# Mutating an antibody Fv against a bacterial protein-tyrosine-phosphatase

The target is a bacterial protein-tyrosine-phosphatase, whose residues are written without a prefix: MSQTNHQPIRVLFVCLGNICRSPLAEGVFRKLVDEAGLTAHFEIDSAGTGPWHVGEPADRRMQRTARRHGVDLSGHVARQLGREDLARYDHIYVMDRENLEDVLRLDRDGRFRHKVELFRTFDPEPGDGEVPDPYYGGERGFEEVYQIVERTARRLLEHLVSLYKLKETADLSR

The starting Fv has heavy (H:) and light (L:) chains, each numbered sequentially: VH: EVQLVQSGAEVKKPGASVKVSCKASGYIFTDYSMHWVRQAPGQGLEWMGRINPNSGVTNYAQKFQGRVTMTRDTSISTAYMELSRLRSDDTAVYYCARSDYVYWGQGTLVTVSS VL: QSVLTQPPSVSEAPRQRVTISCSGSSSNIGGRILHWYQQLPGKAPKLLIYYYKHRPAGVSDRFSGSKSGTSASLAISGLQSEDEADYYCAALYLYSFELVFGGGTKLTVL

Backbone model:
């Protein structure tokens, strides 16, 4: 029947630089998974489509915003998305349409297209369906991104819990 | 404010070496890689390599392998690019640029002549 | 081995619109990330457009970028004499830190 402890559900969050949006999505989703008592069911990571920031920590402004909300990004080291990620991860969530195009371009044979979708489609307040890049904006941009990511990640967790029929003990309806 | 201030112009003979400095201020130096890009007179921009100032890890363009060394001193937030065995076609303005490529140094003219 | 091809020069009258093209050769592995730079005479390059179409803060909305397939375009509307400069596209390969610049385009405002 179900053997939920054999393989974790592998989730990857992807943005351009892997220093703002995708590390935040990783951190927020991990926090929600842990609060739900589902830590053993998930493997969670993030990556960037661009190489600019490989080896760098999460953006300090993003870290400050996340910390105000109880999310710790201090261990993050930016990395670039590779073809091996497409095979390894079960679900790949991209922050904007440029990210989507770049990920799908990496999948030249089209074998993994079913895994890749816009993260913000899970936001009940979807806007244009993208998570804005706060890098070049002011402090308000980082808080706005946090709010979008938190709402979206909460609904994503509800979706994955339902999809995989996981046993949860946390109140996800809050 | 983020600033990258480079060392002054240099005149060198063929066969010599040059070491250009790039002092960073206004941000945490170890958070961003530093890139080096040069521009020969009347020509386009040419990427030379980068250094991660936290780890010291470098990556060089194939053209410069064996002649370029990129280093840093984190105590004074300064990156260095050294180019050896200079030739006349190494005459160029040498730029440092932060990994986001928004912030560039002012450029350092290196002239290689007999 | 991608080569970024730009026209060597373009010219247009003040207040008009100009488009500068950048064509990649044929690298389809990993896609490319493409930026645009303005270089005024004697100055360091200035980032105008990152990741095909996005403007950093402080860059006028007269500058816009777009892409189609393996090529990209920089458009400058409402041309001003201060826009006379060299313009470069630059691409990054996903599996290296190498940055490849186009040959540059000299813009003249007539």
């Amino acid at each position: 029947m179900s053997q939920t402890n054999h393989q974790p559900i592998r989730v990857l969050f992807v943005c351009l630089g892997n220093i703002c949006r995708s590390p935040l999505a990783e951190g927020v989703f991990r926090k929600l998974v842990d609060e739900a008592g589902l830590t053993a069911h998930f493997e969670i990571d993030s990556a960037g489509t661009g190489p600019w920031h490989v080896g760098e920590p999460a953006d300090r402004r993003m870290q400050r915003t996340a910390r105000r909300h109880g999310v710790d990004l201090s261990g993050h080291v930016a990395r670039q998305l590779g073809r091996e990620d497409l095979a390894r991860y079960d679900h790949i969530y991209v922050m904007d349409r440029e990210n989507l195009e770049d990920v799908l371009r990496l999948d030249r044979d089209g074998r993994f297209r079913h895994k890749v979708e816009l993260f913000r489609t899970f936001d009940p307040e979807p806007g244009d369906g993208e998570v804005p890049d706060p890098y070049y904006g002011g402090e308000r941009g980082f808080e706005e991104v946090y709010q979008i990511v938190e709402r979206t990640a909460r609904r994503l967790l509800e979706h994955l819990v339902s999809l995989y029929k996981l046993k949860e003990t946390a109140d996800l309806s809050r | 404010e983020v600033q990258l201030v480079q060392s002054g112009a240099e005149v060198k003979k063929p066969g010599a070496s040059v070491k250009v400095s790039c002092k960073a201020s206004g941000y945490i130096f170890t958070d961003y890689s530093m890139h080096w890009v040069r521009q020969a007179p009347g020509q386009g921009l040419e990427w030379m390599g980068r250094i991660n100032p936290n780890s010291g890890v470098t990556n060089y363009a194939q053209k410069f392998q064996g002649r370029v060394t990129m280093t840093r001193d984190t105590s004074i937030s300064t990156a260095y690019m050294e180019l050896s065995r200079l030739r006349s076609d190494d005459t160029a303005v040498y730029y440092c640029a932060r990994s986001d490529y928004v912030y560039w140094g002012q450029g350092t003219l290196v002239t290689v002549s007999s | 081995q991608s080569v970024l091809t730009q026209p060597p020069s373009v010219s247009e009258a003040p207040r008009q619109r100009v488009t500068i093209s950048c064509s990649g050769s044929s690298s389809n592995i990993g896609g490319r990330i493409l930026h645009w730079y303005q270089q005024l005479p004697g100055k360091a390059p200035k980032l105008l457009i990152y990741y095909y179409k996005h403007r950093p803060a402080g860059v006028s909305d007269r500058f816009s970028g777009s892409k189609s397939g393996t090529s990209a375009s920089l458009a400058i509307s409402g041309l001003q004499s201060e826009d006379e400069a060299d313009y470069y596209c630059a691409a990054l390969y996903l599996y290296s830190f190498e940055l490849v610049f186009g040959g540059g385009t000299k813009l003249t405002v007539l």

Every structure and binding outcome here comes from computation, and nothing has been measured.

## 1. H:Y32 and L:F97

What happens with Y to R at position H:32 and F to W at position L:97? In the starting design, H:Y32 in CDR-H1 rests against target E56, and L:F97 in CDR-L3 against V54.

The result is a large predicted gain, and both mutations are kept. H:R32 forms salt bridges with E56 and D59 and hydrogen-bonds to Y135, while L:W97 covers P51, W52 and V54. A positive charge probably suits this acidic loop, and the larger ring may bury more surface, though this mutant cannot divide the credit.

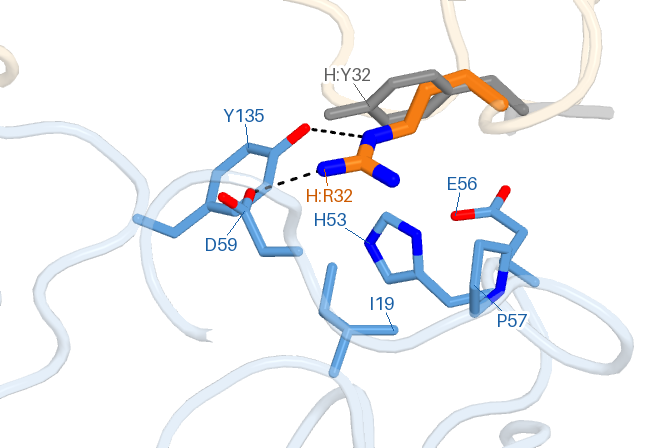
Y to R at position H:32 near E56, D59 and Y135, with the old side chain gray, the new one orange and target residues blue. Each close-up shows one of several predicted models, with close polar atoms joined by dashes; a bond that most other predictions lack is treated as absent in the text.

## 2. H:S33

How does S to H at position H:33 compare with the best design so far? This CDR-H1 serine hydrogen-bonds to E56 through its backbone alone.

The mutation is computed to be favorable and is carried forward. Histidine keeps that bond, lies against E56 and hydrogen-bonds to the V54 backbone, probably because its polar ring reaches farther than serine. Elsewhere, L:R32 pairs with D102 and the L:S96 backbone bonds to W52, while L:K67 leaves E101 and L:Y95 loosens from L106.

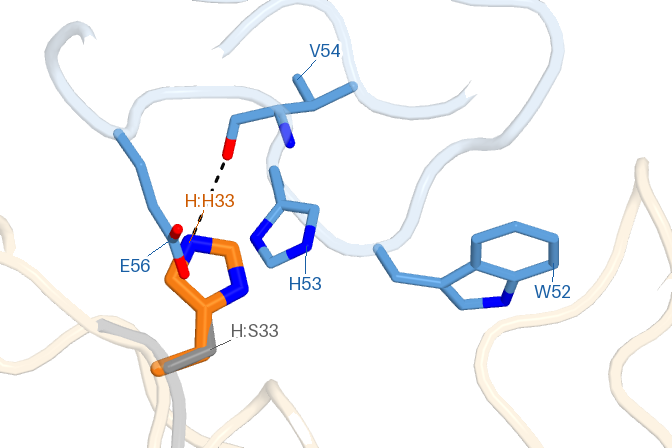
S to H at position H:33, beside V54 and E56.

## 3. H:D31 and L:Y95

What follows from D to F at position H:31 with Y to R at position L:95? H:D31 in CDR-H1 touches P57 and forms a salt bridge with R60, whereas L:Y95 in CDR-L3 only grazes Q80 and L106.

A large predicted loss rules out the pair. H:F31 still touches P57 but loses R60, and L:R95 meets Q80 and bonds to the L81 backbone. The missing salt bridge is a plausible cause, although either mutation could contribute.

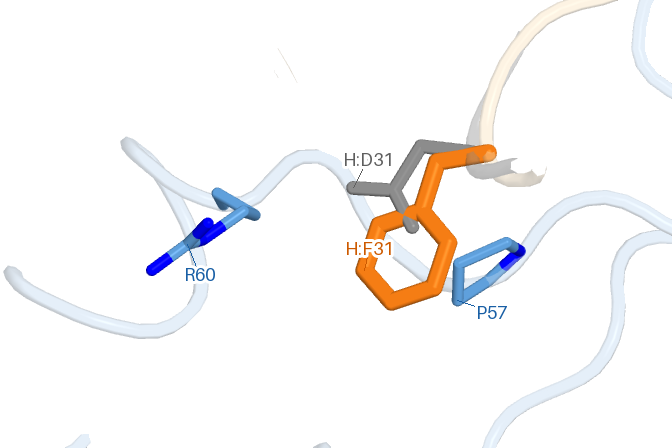
D to F at position H:31, with P57 and R60.

## 4. H:H33 and L:W97

What is the effect of H to S at position H:33 plus W to F at position L:97? The histidine engages E56 and the V54 backbone, and the tryptophan lies on P51 and W52.

This mutant is computed to be unfavorable, so neither mutation stays. L:F97 still reaches P51 and W52, but H:S33 retains only its backbone bond to E56. The contacts therefore point more toward the missing histidine than toward the smaller light-chain ring.

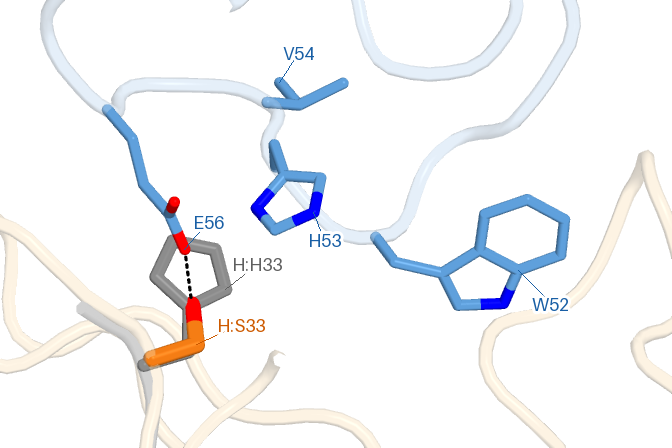
H to S at position H:33, near V54 and E56.

## 5. H:R32

How does the design respond to R to Y at position H:32 alone? The arginine lies along E56 and pairs with both E56 and D59.

The predicted loss is large, and arginine stays. The mutant cannot be placed reliably on the target, so its contacts are unknown. With nothing else changed, the result shows that this position matters, presumably because neutral tyrosine cannot balance the acidic loop.

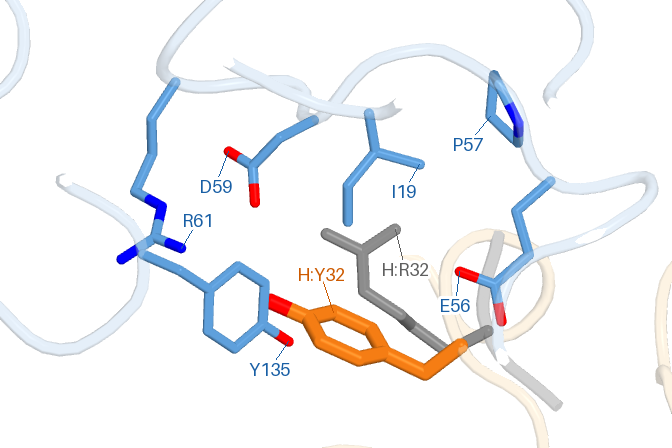
R to Y at position H:32, with the mutant overlaid on the earlier pose near E56, D59 and Y135.

## 6. H:R32 and L:L94

What about R to I at position H:32 together with L to D at position L:94? The arginine holds E56 and D59, while L:L94 in CDR-L3 touches T49 and D102 and bonds through its backbone to Q80.

The combination is computed to be strongly unfavorable and is dropped. The Fv shifts, leaving H:I32 scarcely in reach of R61 and L:D94 against P51, while H:D31 moves to R61 and R64. Losing the positive anchor could explain this, as could introducing an acid where leucine sat beside D102.

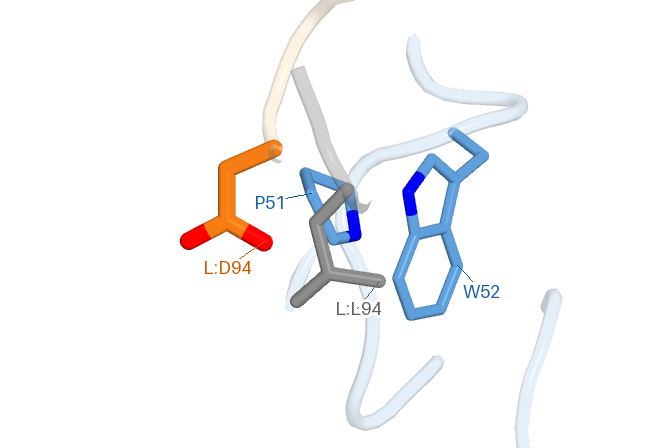
L to D at position L:94 near P51 and W52, with the old binder overlaid on the new pose.

## 7. H:D31 and L:W97

Where do D to I at position H:31 and W to F at position L:97 lead? The aspartate touches P57 and pairs with R60, and the tryptophan covers P51 and W52.

They bring a large predicted loss and are discarded. No dependable pose emerges. Mutant 4 carried the same phenylalanine with a milder loss, which casts suspicion on removing the H:31 charge without proving it responsible.

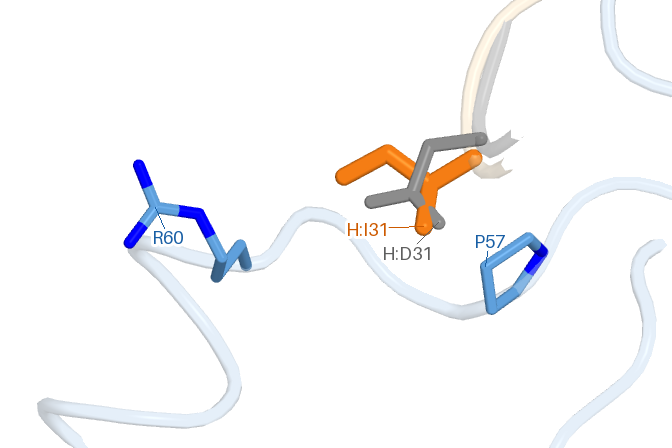
D to I at position H:31, shown with P57 and R60.

## 8. H:H33 and L:I33

What comes of H to S at position H:33 with I to Y at position L:33? The histidine contacts V54 and E56, and L:I33 in CDR-L1 nestles against L16 and W52.

The outcome is a predicted loss, and the best design so far stands. L:Y33 keeps L16 and hydrogen-bonds to D102 but gives up W52, while H:S33 again offers only its backbone bond. Serine may account for the loss, leaving the tyrosine's own effect uncertain.

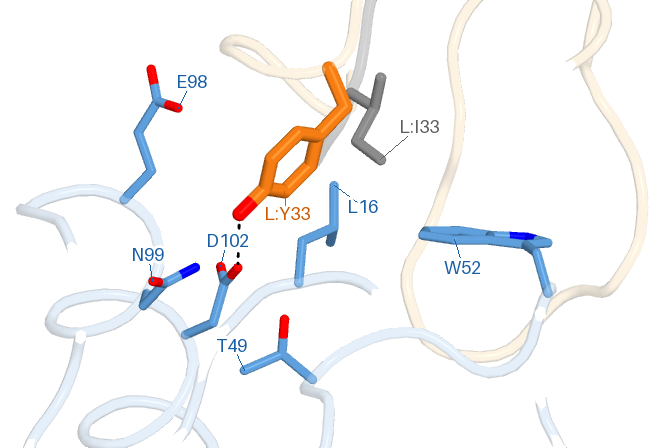
I to Y at position L:33, among L16, W52 and D102.

## 9. H:D100 and L:R32

How do D to V at position H:100 and R to H at position L:32 fare? H:D100 in CDR-H3 hydrogen-bonds to Y135 and, through its backbone, to Y136. L:R32 in CDR-L1 pairs with D102 but sits near the similarly charged R105.

Together they are computed to be unfavorable and are not retained. H:V100 leans on W52, Y135 and Y136 without the aspartate's hydrogen bonds, and L:H32 finds no lasting partner. H:S99 also loses its bond to E56. The added nonpolar contact apparently fails to repay these polar losses.

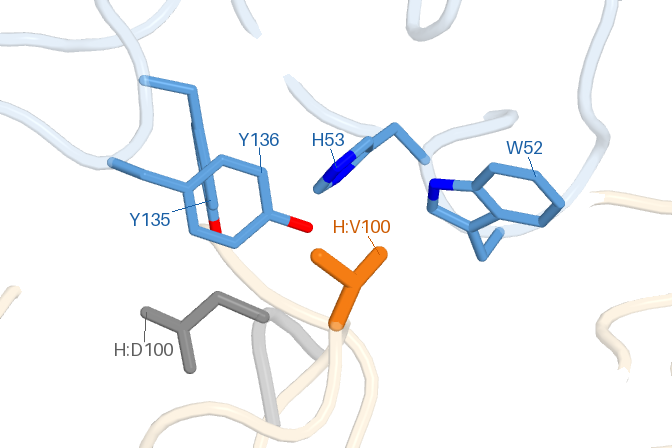
D to V at position H:100, next to W52, Y135 and Y136.

## 10. L:I33 and L:Y93

What results from I to G at position L:33 and Y to G at position L:93? The isoleucine touches L16 and W52, while the CDR-L3 tyrosine only brushes P51 and W52.

This gives a predicted loss, so both original residues remain. Neither glycine holds a stable contact, and L:R32 loses D102, although L:K53 and L:K67 find E98 and E101. Removing the side chains probably uncovers the hydrophobic patch and may loosen both loops.

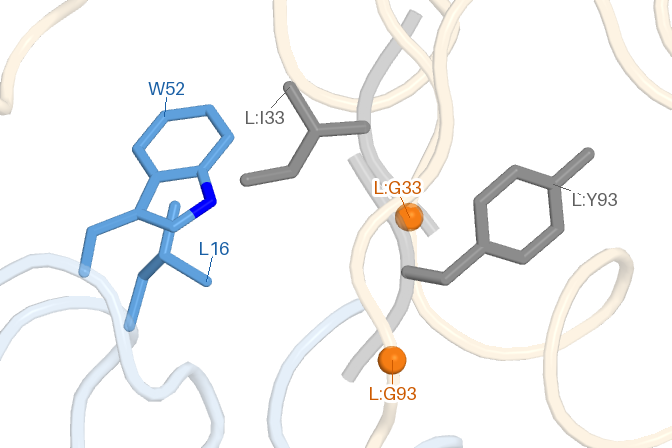
I to G at position L:33 and Y to G at position L:93, near L16 and W52.

## 11. L:Y51 and L:L99

What do Y to N at position L:51 and L to Q at position L:99 do? L:Y51 in CDR-L2 rests on L16, and L:L99 in CDR-L3 has no consistent target contact.

The pair yields a predicted gain and becomes part of the best design so far. L:N51 hydrogen-bonds to E98, and L:R32 settles against E98, clear of R105. A small polar residue may suit this acidic helix better than a bulky ring. L:Q99 also makes no consistent contact, but an indirect contribution remains possible.

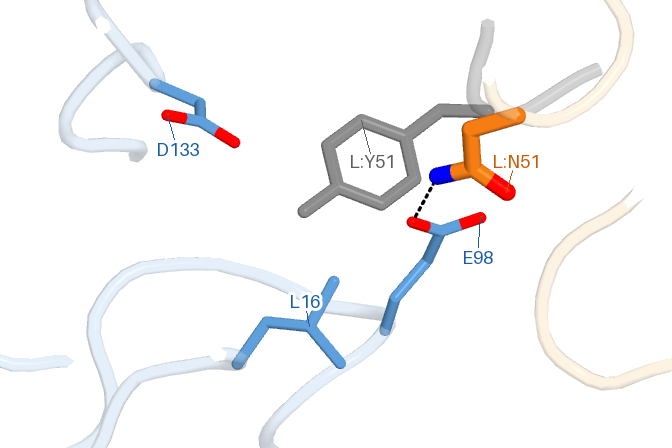
Y to N at position L:51, with L16 and E98.

## 12. L:A57 and L:L94

What changes with A to V at position L:57 and L to I at position L:94? L:A57 in CDR-L2 shares a backbone hydrogen bond with Y136. The leucine touches T49 and D102, and its backbone bonds to Q80.

The mutant is computed to be unfavorable and is set aside. Both backbone bonds survive, and L:V57 adds contact with Y136 and G137, but L:I94 no longer lies against T49 or D102. L:R32 also loses E98. Isoleucine's branching near the backbone may fit less well here, though the mutations are not tested separately.

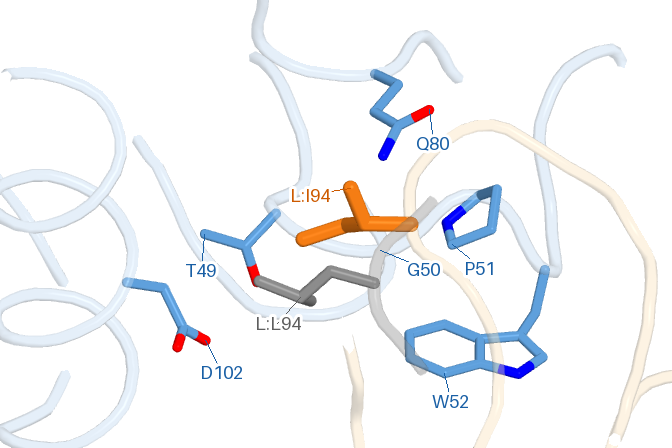
L to I at position L:94, near T49, Q80 and D102.

## 13. H:R32

With L:N51 and L:Q99 present, what does R to Y at position H:32 do? The arginine pairs with E56 and D59 and hydrogen-bonds to Y135.

Again the predicted loss is large, and arginine is retained. The Fv moves, with H:Y32 bonding to R61 and H:I28 leaving R60. This supports the inference that the arginine's salt bridges hold CDR-H1 in place.

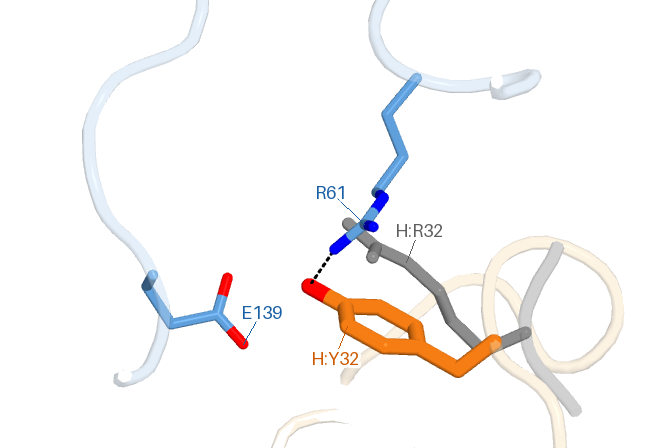
R to Y at position H:32 near R61 and E139, with the old binder overlaid on the new pose.

## 14. H:D31 and H:H33

How does D to Y at position H:31 combine with H to Q at position H:33? The aspartate touches P57 and pairs with R60. The histidine lies against H53 and E56 and bonds to the V54 backbone.

These mutations are computed to be strongly unfavorable, and neither is kept. H:Q33 preserves the histidine's hydrogen bonds and adds a side-chain bond to E56, but loses H53. H:Y31 keeps only P57. Every replacement of H:D31 accompanies a large predicted loss, suggesting that its charge matters, though each comes with another mutation.

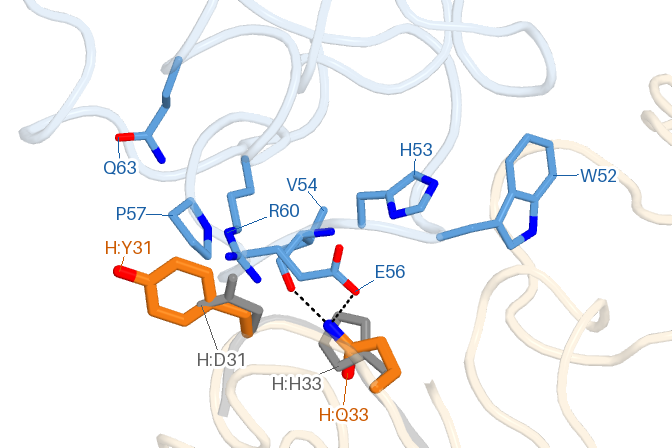
H to Q at position H:33 and D to Y at position H:31, along H53, V54, E56, P57 and R60.

## 15. H:H33

What does H to S at position H:33 do by itself? The histidine contacts H53, V54 and E56.

It produces a predicted loss, so histidine stays. Serine keeps only the backbone bond to E56, and a new bond from L:Y95 to the L81 backbone does not compensate. Serine's short reach could thus explain the losses in mutants 4 and 8 as well.

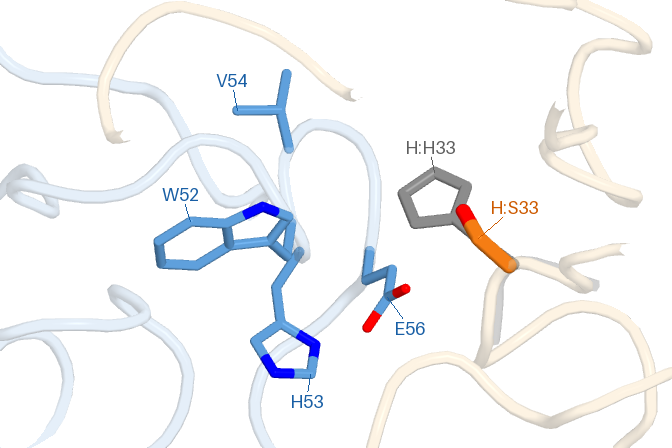
H to S at position H:33, beside H53, V54 and E56.

## 16. L:Y50

What is the consequence of Y to K at position L:50? This framework tyrosine rests against target Y136.

A large predicted loss follows, and the mutation is rejected. The pose is too uncertain to assign contacts, but a flexible, charged lysine is probably a poor substitute for a ring against Y136.

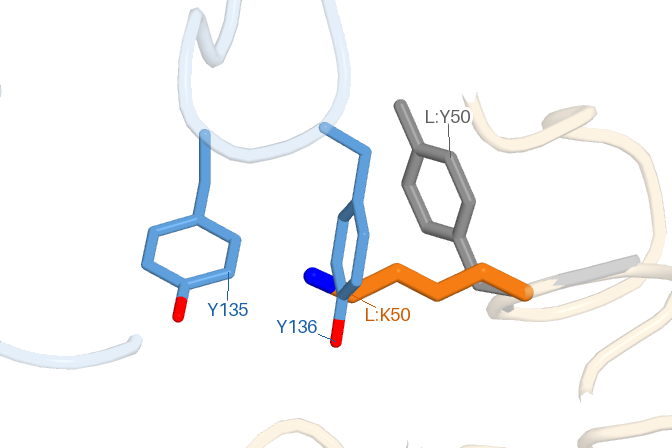
Y to K at position L:50, with the mutant overlaid on the earlier pose near Y135 and Y136.

## The final design and what the target favors

Mutant 11 is the best overall, with a large predicted gain over the start and a confidently modelled interface. It carries H:R32, H:H33, L:N51, L:W97 and L:Q99.

Its sequence is: VH: EVQLVQSGAEVKKPGASVKVSCKASGYIFTDRHMHWVRQAPGQGLEWMGRINPNSGVTNYAQKFQGRVTMTRDTSISTAYMELSRLRSDDTAVYYCARSDYVYWGQGTLVTVSS VL: QSVLTQPPSVSEAPRQRVTISCSGSSSNIGGRILHWYQQLPGKAPKLLIYNYKHRPAGVSDRFSGSKSGTSASLAISGLQSEDEADYYCAALYLYSWEQVFGGGTKLTVL

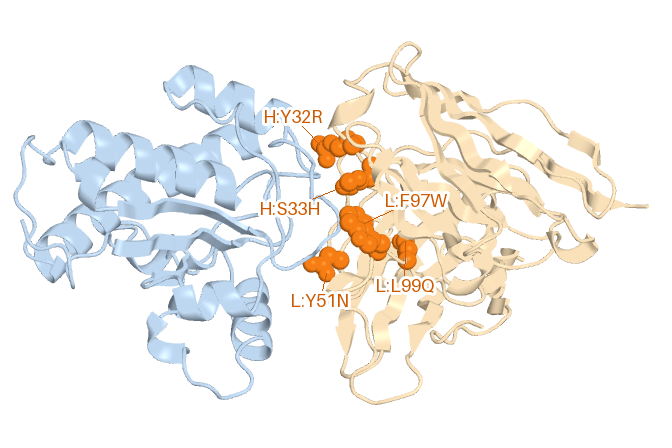
The final complex, with the target pale blue, the binder pale orange and side chains that differ from the start as orange spheres.

The predictions most clearly favor arginine at H:32 facing E56 and D59, histidine at H:33 reaching H53 and the V54 backbone, and tyrosine at L:50 against Y136.

Evidence from paired mutations is less direct. It favors an acid at H:31 opposite R60, aspartate at H:100 beside Y135, and L:R32 and L:N51 toward the acidic helix bearing E98 and D102. It also supports hydrophobic cover for L16, T49, P51 and W52, supplied by L:I33, L:L94 and L:W97.

The predictions argue against neutralizing H:31 or H:32, shortening H:33 to serine, placing lysine at L:50, or stripping side chains from the W52 patch. New contacts elsewhere do not reliably repay the loss of these matches in charge and shape.